Fitting a nanobody to a Burkholderia DUF1508 protein

A tyrosine, offering both an aromatic ring and a hydroxyl group, lies on a strand of the DUF1508 domain-containing protein from Burkholderia. Around it, strands, loops and helices form the glutamate-rich site considered here. All structures and effects on binding were computed, and none was measured.

The target, possibly one domain of the full protein: MDTPRYEIFEEENGRWYWELQAAEGATDGPRGTRATYSPVGFPTREEAELNLHLFDTSPSDRHGRKVLPKATLDDLIRLAADGCPDCVGVEIAPARPQAPDHDGCNWTWVAASDAAAGCVDCVREAVEALRAICNLPDPA

The starting nanobody: DVQLQESGGGLVQAGGSLRLSCAASGSTSRILEMGWWRQAPGKEREFVARITKSGRARLADSVKGRFTISIDSAENTLALQMNRLKPEDTAVYYCFAYTGYEYWGQGTQVTVSS

Modelled complex:
């Protein structure tokens, strides 16, 4: 009962997702352990599993977000776009650092000005999920 | 924080229908998705359905074709339409909301009689 439980599953879009139960069973919910879900879908089960391990072992900041290297976060945004049909051939902007906003998120995403609206909308859904659980390292 | 209030549970005959509702309050602007889990006596908690703010739904294989999940973003109200209910659907149904963390309701009992 003291090891985090996880599950890796494929959704109808052919992409793989993970679900991770927090090892430190948070009491914010009436059921104890809170679950976190992968914010993006992965092309293979193995890639989802690698990301799960990376996420699970990453440090948390004072807002409860996992702290990821910028290159990792940028790769996750590009991976989200790979799952968006309207993004074929579109260059995907990286995460943009910012001072922590009202919710404590220290990065944002601004789509390239020439990106198709369908691509932007699709990627932004994943970006908002990423912003809910991930932050960049603080400047030293 | 998010608070969740379920309603709509009860006793129904096999083959019947039931509609569960879950009202969210508090920091609802942070909600990315909502969904349902269930737990039958003596069994582990089982995923039922979830839906994102944009309307993308996922249902467990055991309920596909029988259950429909929907969300009213203006009311922050989640619904689960359960059709062609079977005795094995008997469980306590828990609403959840996800903001990066799951928040859970108190649960509502659904009992399907044969």
């Amino acid at each position: 009962m003291d090891t985090p439980r996880y599950e890796i599953f494929e959704e109808e879009n052919g992409r793989w997702y993970w679900e991770l139960q927090a090892a430190e069973g948070a009491t914010d919910g009436p059921r104890g352990t809170r679950a976190t879900y992968s914010p993006v879908g992965f092309p293979t089960r193995e890639e989802a599993e690698l990301n799960l391990h990376l996420f699970d072992t990453s440090p948390s900041d004072r807002h409860g977000r996992k702290v990821l290297p910028k290159a990792t976060l940028d790769d996750l945004i590009r991976l989200a776009a790979d799952g968006c049909p309207d993004c074929v051939g579109v260059e995907i902007a990286p995460a943009r650092p910012q001072a922590p906003d009202h919710d404590g998120c220290n990065w944002t995403w601004v789509a390239a000005s020439d990106a198709a609206a369908g691509c932007v909308d699709c990627v932004r859904e994943a970006v908002e999920a990423l912003r809910a659980i991930c932050n960049l390292p603080d400047p030293a | 924080d998010v608070q969740l209030q379920e309603s709509g549970g009860g006793l129904v005959q096999a083959g019947g229908s039931l509609r569960l509702s879950c009202a969210a309050s508090g920091s609802t602007s942070r909600i990315l998705e909502m969904g349902w889990w269930r737990q039958a006596p003596g069994k582990e908690r089982e995923f039922v359905a979830r839906i994102t703010k944009s309307g993308r739904a996922r249902l467990a294989d055991s309920v596909k074709g029988r259950f429909t999940i929907s969300i009213d973003s203006a009311e922050n109200t989640l619904a689960l339409q359960m059709n062609r209910l079977k005795p094995e659907d008997t469980a306590v149904y828990y609403c959840f909301a996800y903001t990066g963390y799951e928040y859970w309701g108190q649960g509502t009992q659904v009992t399907v009689s044969s």

Residues are numbered sequentially along each chain, without an antibody numbering scheme. Each design was made from the current lead and compared with it. The first lead was the starting nanobody, which could not be placed reliably on the target.

Carrying Y98L in CDR3, the binder was predicted to lose affinity. Leucine kept a hydrophobic side chain but gave up the ring and hydroxyl. Neither version had a dependable pose, so no contact could account for the difference, and the edit was dropped.

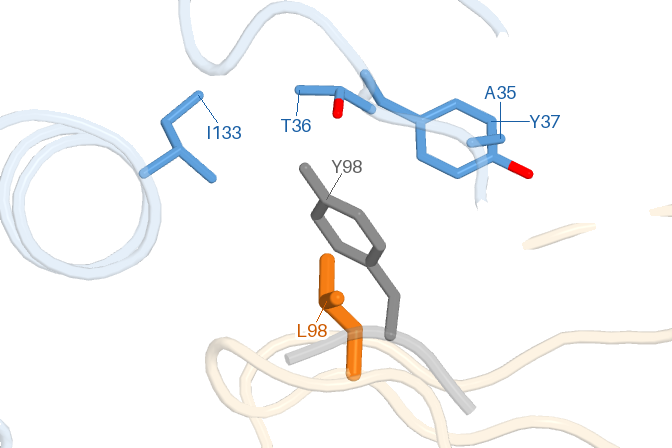
Y98L near target A35, T36, Y37 and I133, with the old side chain in gray, the new one in orange and target residues in blue. The close-ups each come from a single predicted structure, whose polar contacts are dashed; only those that persist from model to model count as bonds in the text.

The CDR3 pair F96W and G100V ranked below the current lead in predicted binding. Both added bulk, and valine also restricted a backbone that glycine had left flexible. The placement remained uncertain, and neither edit was kept.

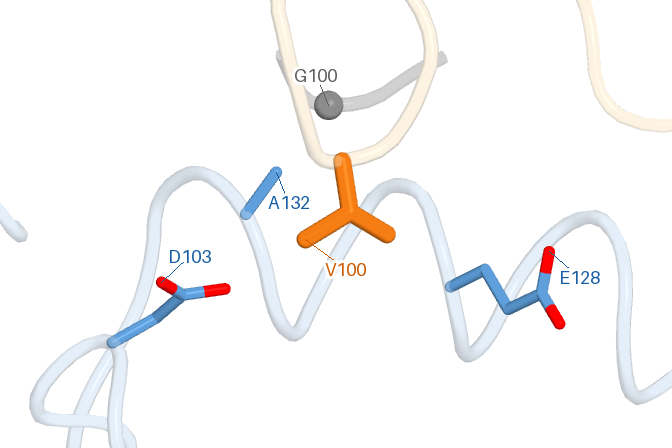
G100V near target D103, E128 and A132, with the old binder laid onto the new pose.

With A57T in CDR2, the modelled association seemed to deteriorate. Threonine added a branched, polar side chain, but without a settled pose the cause was unclear. Alanine stayed.

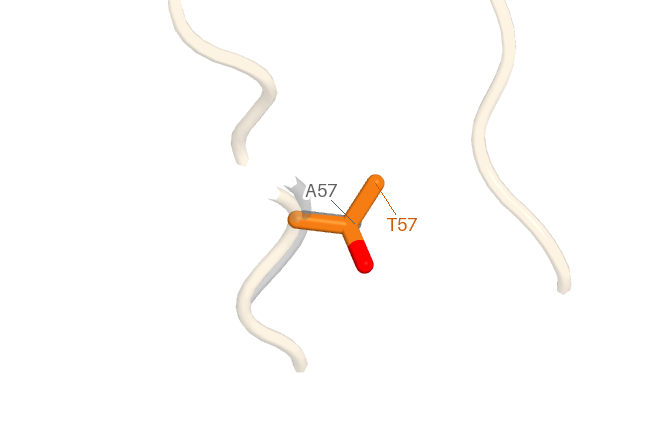
A57T, with the old binder laid onto the new pose and no target residue close enough to draw.

With T99S and G100L in CDR3, the binder was predicted to hold the target less firmly. One edit removed a methyl group and the other added a sizeable hydrophobic side chain. No reliable interface emerged, and both were discarded.

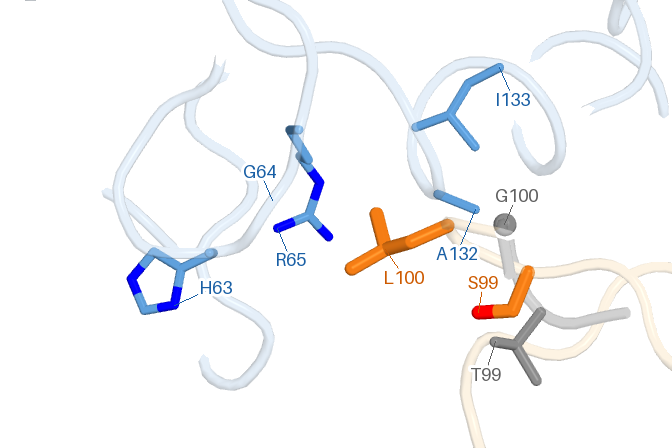
T99S and G100L near target H63, R65, A132 and I133.

Given R50F in CDR2, the binder was expected to bind less readily. Trading a positive charge for a ring might suit an acidic site poorly, but the binding mode was too uncertain to show this. The lead was unchanged.

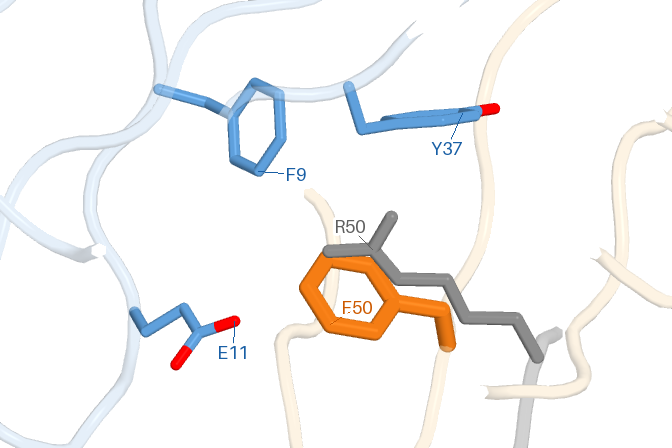
R50F near target F9, E11 and Y37.

Predicted affinity fell when the binder carried S54R in CDR2 and G100L in CDR3. Again there was no trustworthy pose, and the pair was set aside. Every replacement of G100 had fared worse, though always alongside another edit, so a need for glycine was only a possibility.

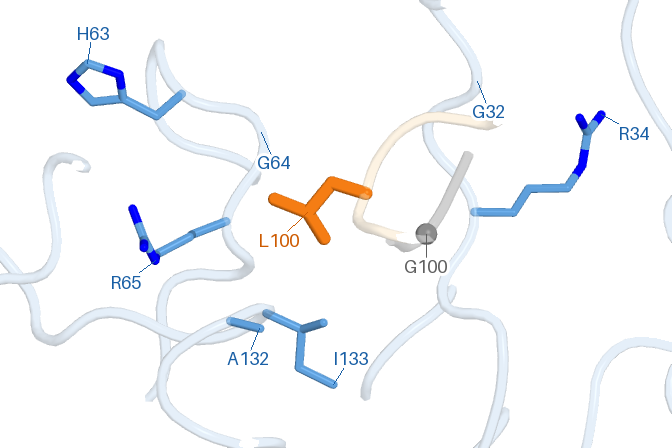
G100L near target R34, H63, R65 and I133, with the old binder laid onto the new pose.

E33F in CDR1 with T52R in CDR2 ranked above the current lead in predicted binding. The nanobody now took a definite position. Its F33 packed against target Y37, while R52 formed salt bridges to target E11 on a strand and E125 on a helix. Removing an acid and adding a base plausibly suited the glutamates, and the new ring gave the tyrosine a packing partner. The two contributions could not be separated, and both edits entered the lead.

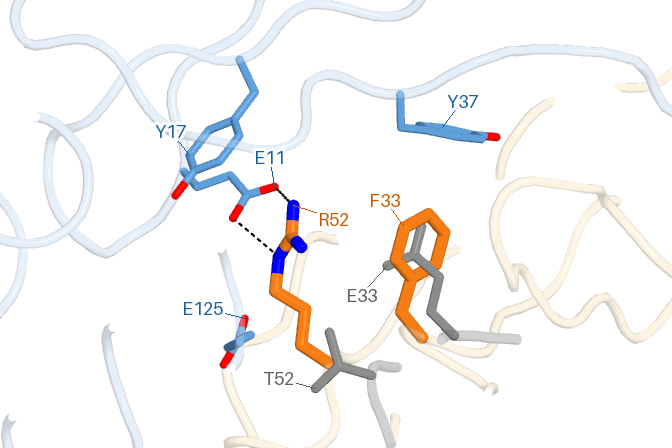
E33F and T52R near target E11, Y17, Y37 and E125.

With R30H in CDR1 and R58M in CDR2, the computed association deteriorated sharply. In the lead, binder R30 had hydrogen-bonded to target H102 and made packing contact and a salt bridge with D103. Binder R58 had paired with target E7 and lain against F9. The variant had no reliable pose, perhaps because methionine and a mostly neutral histidine could not replace those charge pairs. Either edit might have been responsible, and both were rejected.

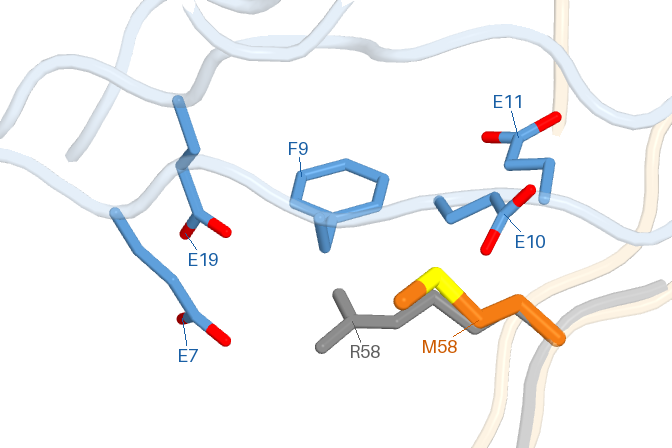
R58M near target E7, F9 and E19, with the variant laid onto the earlier design's pose.

With R52S and A57K in CDR2, the binder was predicted to hold the target about as firmly as before. The short serine lost both salt bridges and only grazed target E125, while K57, like alanine, scarcely reached target E12. Binder R56 lost its salt bridge to E125 and exchanged a hydrogen bond with target Y17 for packing. The lysine may have offset these losses by preserving the loop's positive charge. The lead stayed as it was.

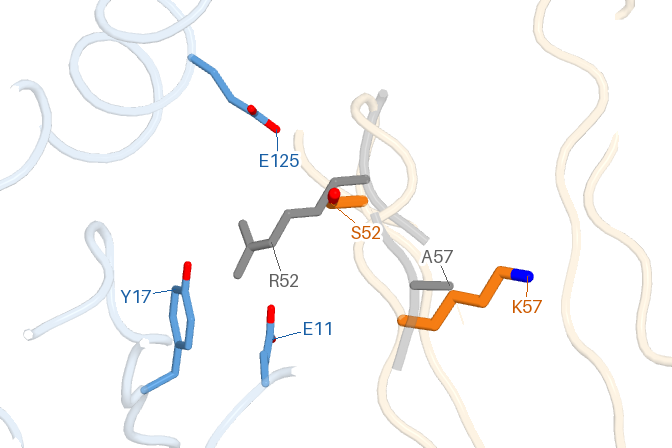
R52S and A57K near target E11, Y17 and E125.

Given R30K in CDR1, the binder was expected to bind more readily. Lysine kept the salt bridge to target D103 but lost arginine's packing there and its hydrogen bond to H102. Elsewhere, binder R52 gained packing against target Y17. The benefit may therefore have come from a small adjustment across the interface. K30 was carried forward.

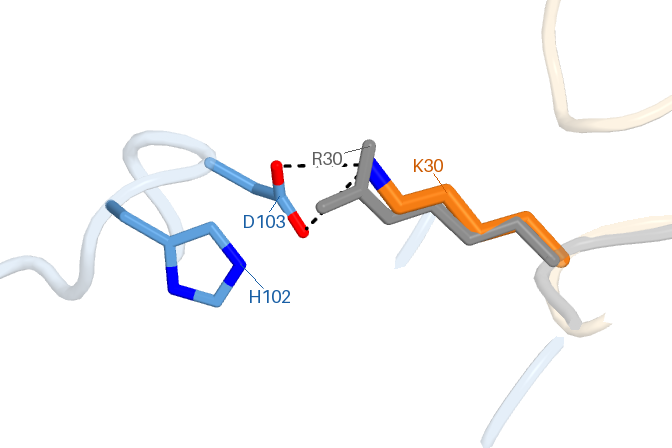
R30K near target H102 and D103.

Predicted affinity rose when the binder carried F96I in CDR3. Phenylalanine had only brushed target Y37, and isoleucine made no consistent target contact, but binder S54 gained a hydrogen bond to target E125. A smaller hydrophobic side chain may have let the loops settle more favorably. This design became the lead.

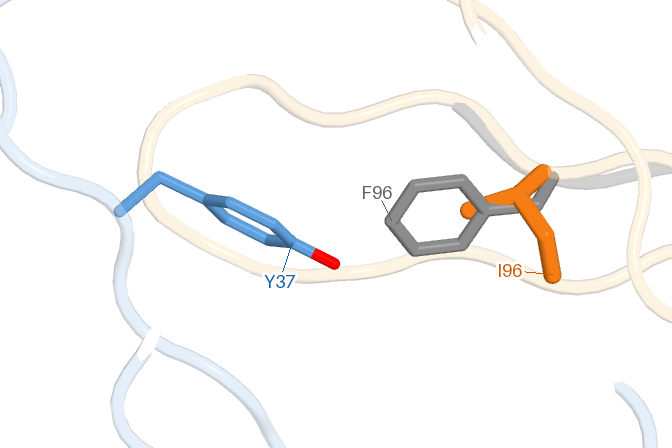
F96I near target Y37.

The reversion K30R ranked level with the current lead in predicted binding. Arginine kept the salt bridge to target D103 and restored packing there. Meanwhile, binder S54 lost its hydrogen bond to E125, and binder Y94 and W104 lost their packing on target P30. Lysine was retained, although its earlier advantage evidently did not hold in every background.

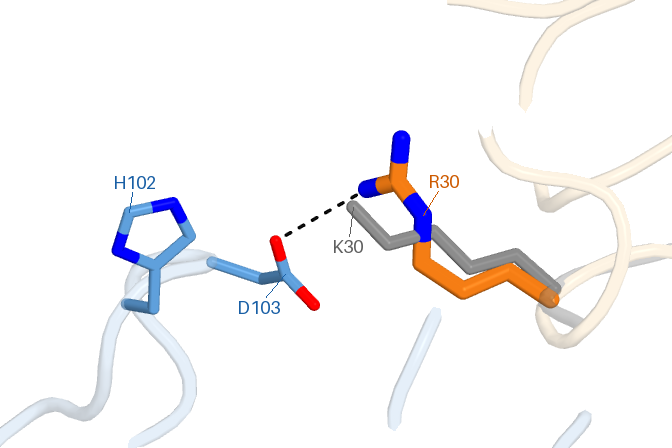
K30R near target H102 and D103.

With A57K alone in CDR2, the modelled association seemed to improve. Like alanine, the lysine made only glancing contact with target E12. Binder K53, however, gained a salt bridge to target E128, while packing was lost between binder Y94 and W104 and target P30, and between binder Y101 and target R34. Since neutral threonine had not helped in the starting design, added positive charge near the acidic surface was a plausible explanation. K57 joined the lead.

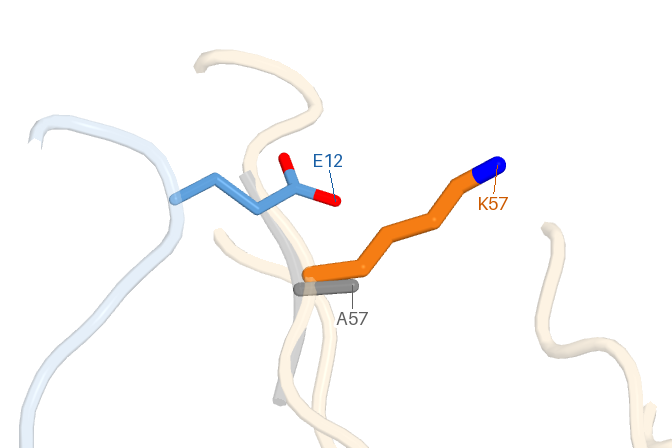
A57K near target E12.

With Y98R and Y101R in CDR3, the binder was predicted to hold the target far less firmly. Binder Y98 had packed against target T36 and Y37 and hydrogen-bonded to the backbone of Y37, whereas Y101 had only skimmed target H63. With two arginines, the pose became unreliable. Losing Y98 was the likelier cause, in keeping with the earlier leucine result, though extra charge near target R34 might also have hurt. Both tyrosines stayed.

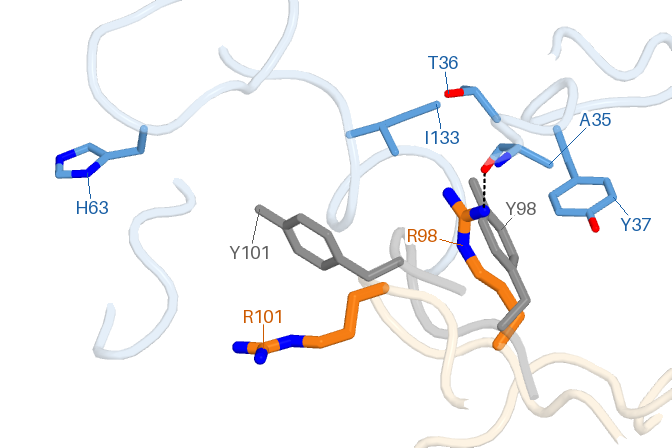
Y98R and Y101R near target T36, Y37 and H63.

Given K30S in CDR1 and R50M in CDR2, the binder was expected to bind more readily. Serine gave up the salt bridge to target D103 and found no steady partner. Methionine lost arginine's packing on target F9 and just reached E11. The new contacts were in CDR3, where binder Y101 hydrogen-bonded to target R34, and both Y101 and E102 packed against it. The pair may have allowed a closer fit on that side, but neither edit could be credited alone. Both were kept.

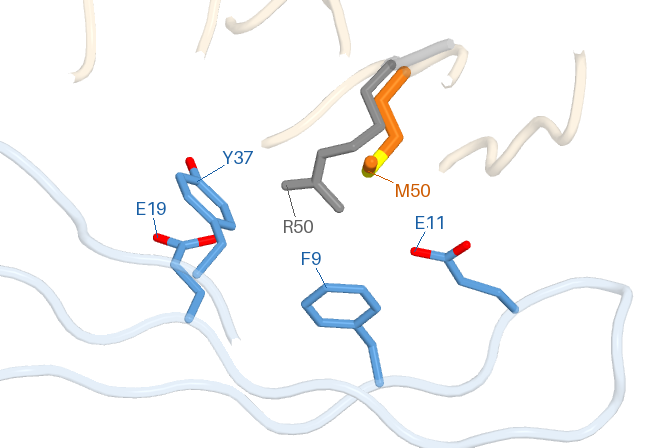
R50M near target F9, E11, E19 and Y37.

That design was the best overall. It carried R30S, E33F, R50M, T52R, A57K and F96I, had a confidently modelled interface, and was predicted to bind far better than the start.

The final nanobody: DVQLQESGGGLVQAGGSLRLSCAASGSTSSILFMGWWRQAPGKEREFVAMIRKSGRKRLADSVKGRFTISIDSAENTLALQMNRLKPEDTAVYYCIAYTGYEYWGQGTQVTVSS

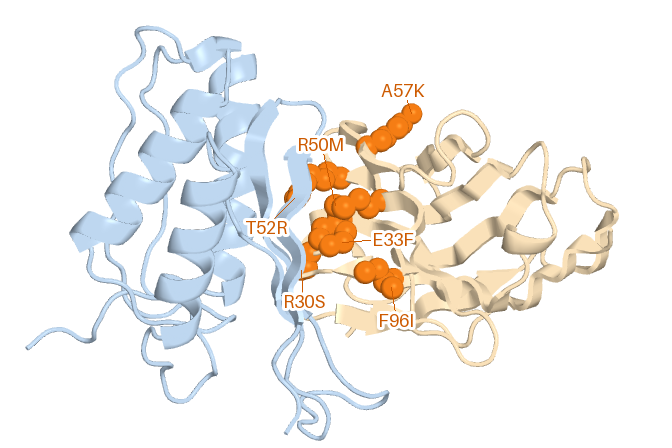
The final complex, with the target in pale blue, the binder in pale orange and side chains that differ from the start as orange spheres.

Taken together, the predictions favored aromatic side chains around target Y37, supplied by binder F33 and Y98. Beside them, binder Y101 and E102 packed and hydrogen-bonded against target R34, with E102 also engaging A35 and Y37, and framework W104 made a backbone hydrogen bond to target R31. Binder L32 provided hydrophobic packing on the helix at target E128 and A129.

For the target's glutamates, the predictions favored a basic CDR2. Binder R52 and R56 paired with E11, R56 also with E125, and K53 with E128. The hydroxyl of S54 bonded to E125, R58 lay against target F9, and K57 helped with little direct contact. Position 96 did better with isoleucine than phenylalanine, and charge at positions 30 and 50 was dispensable when both changed together. The changes to avoid were replacing Y98 and, less certainly because they were tested only in pairs, removing R58 or enlarging G100.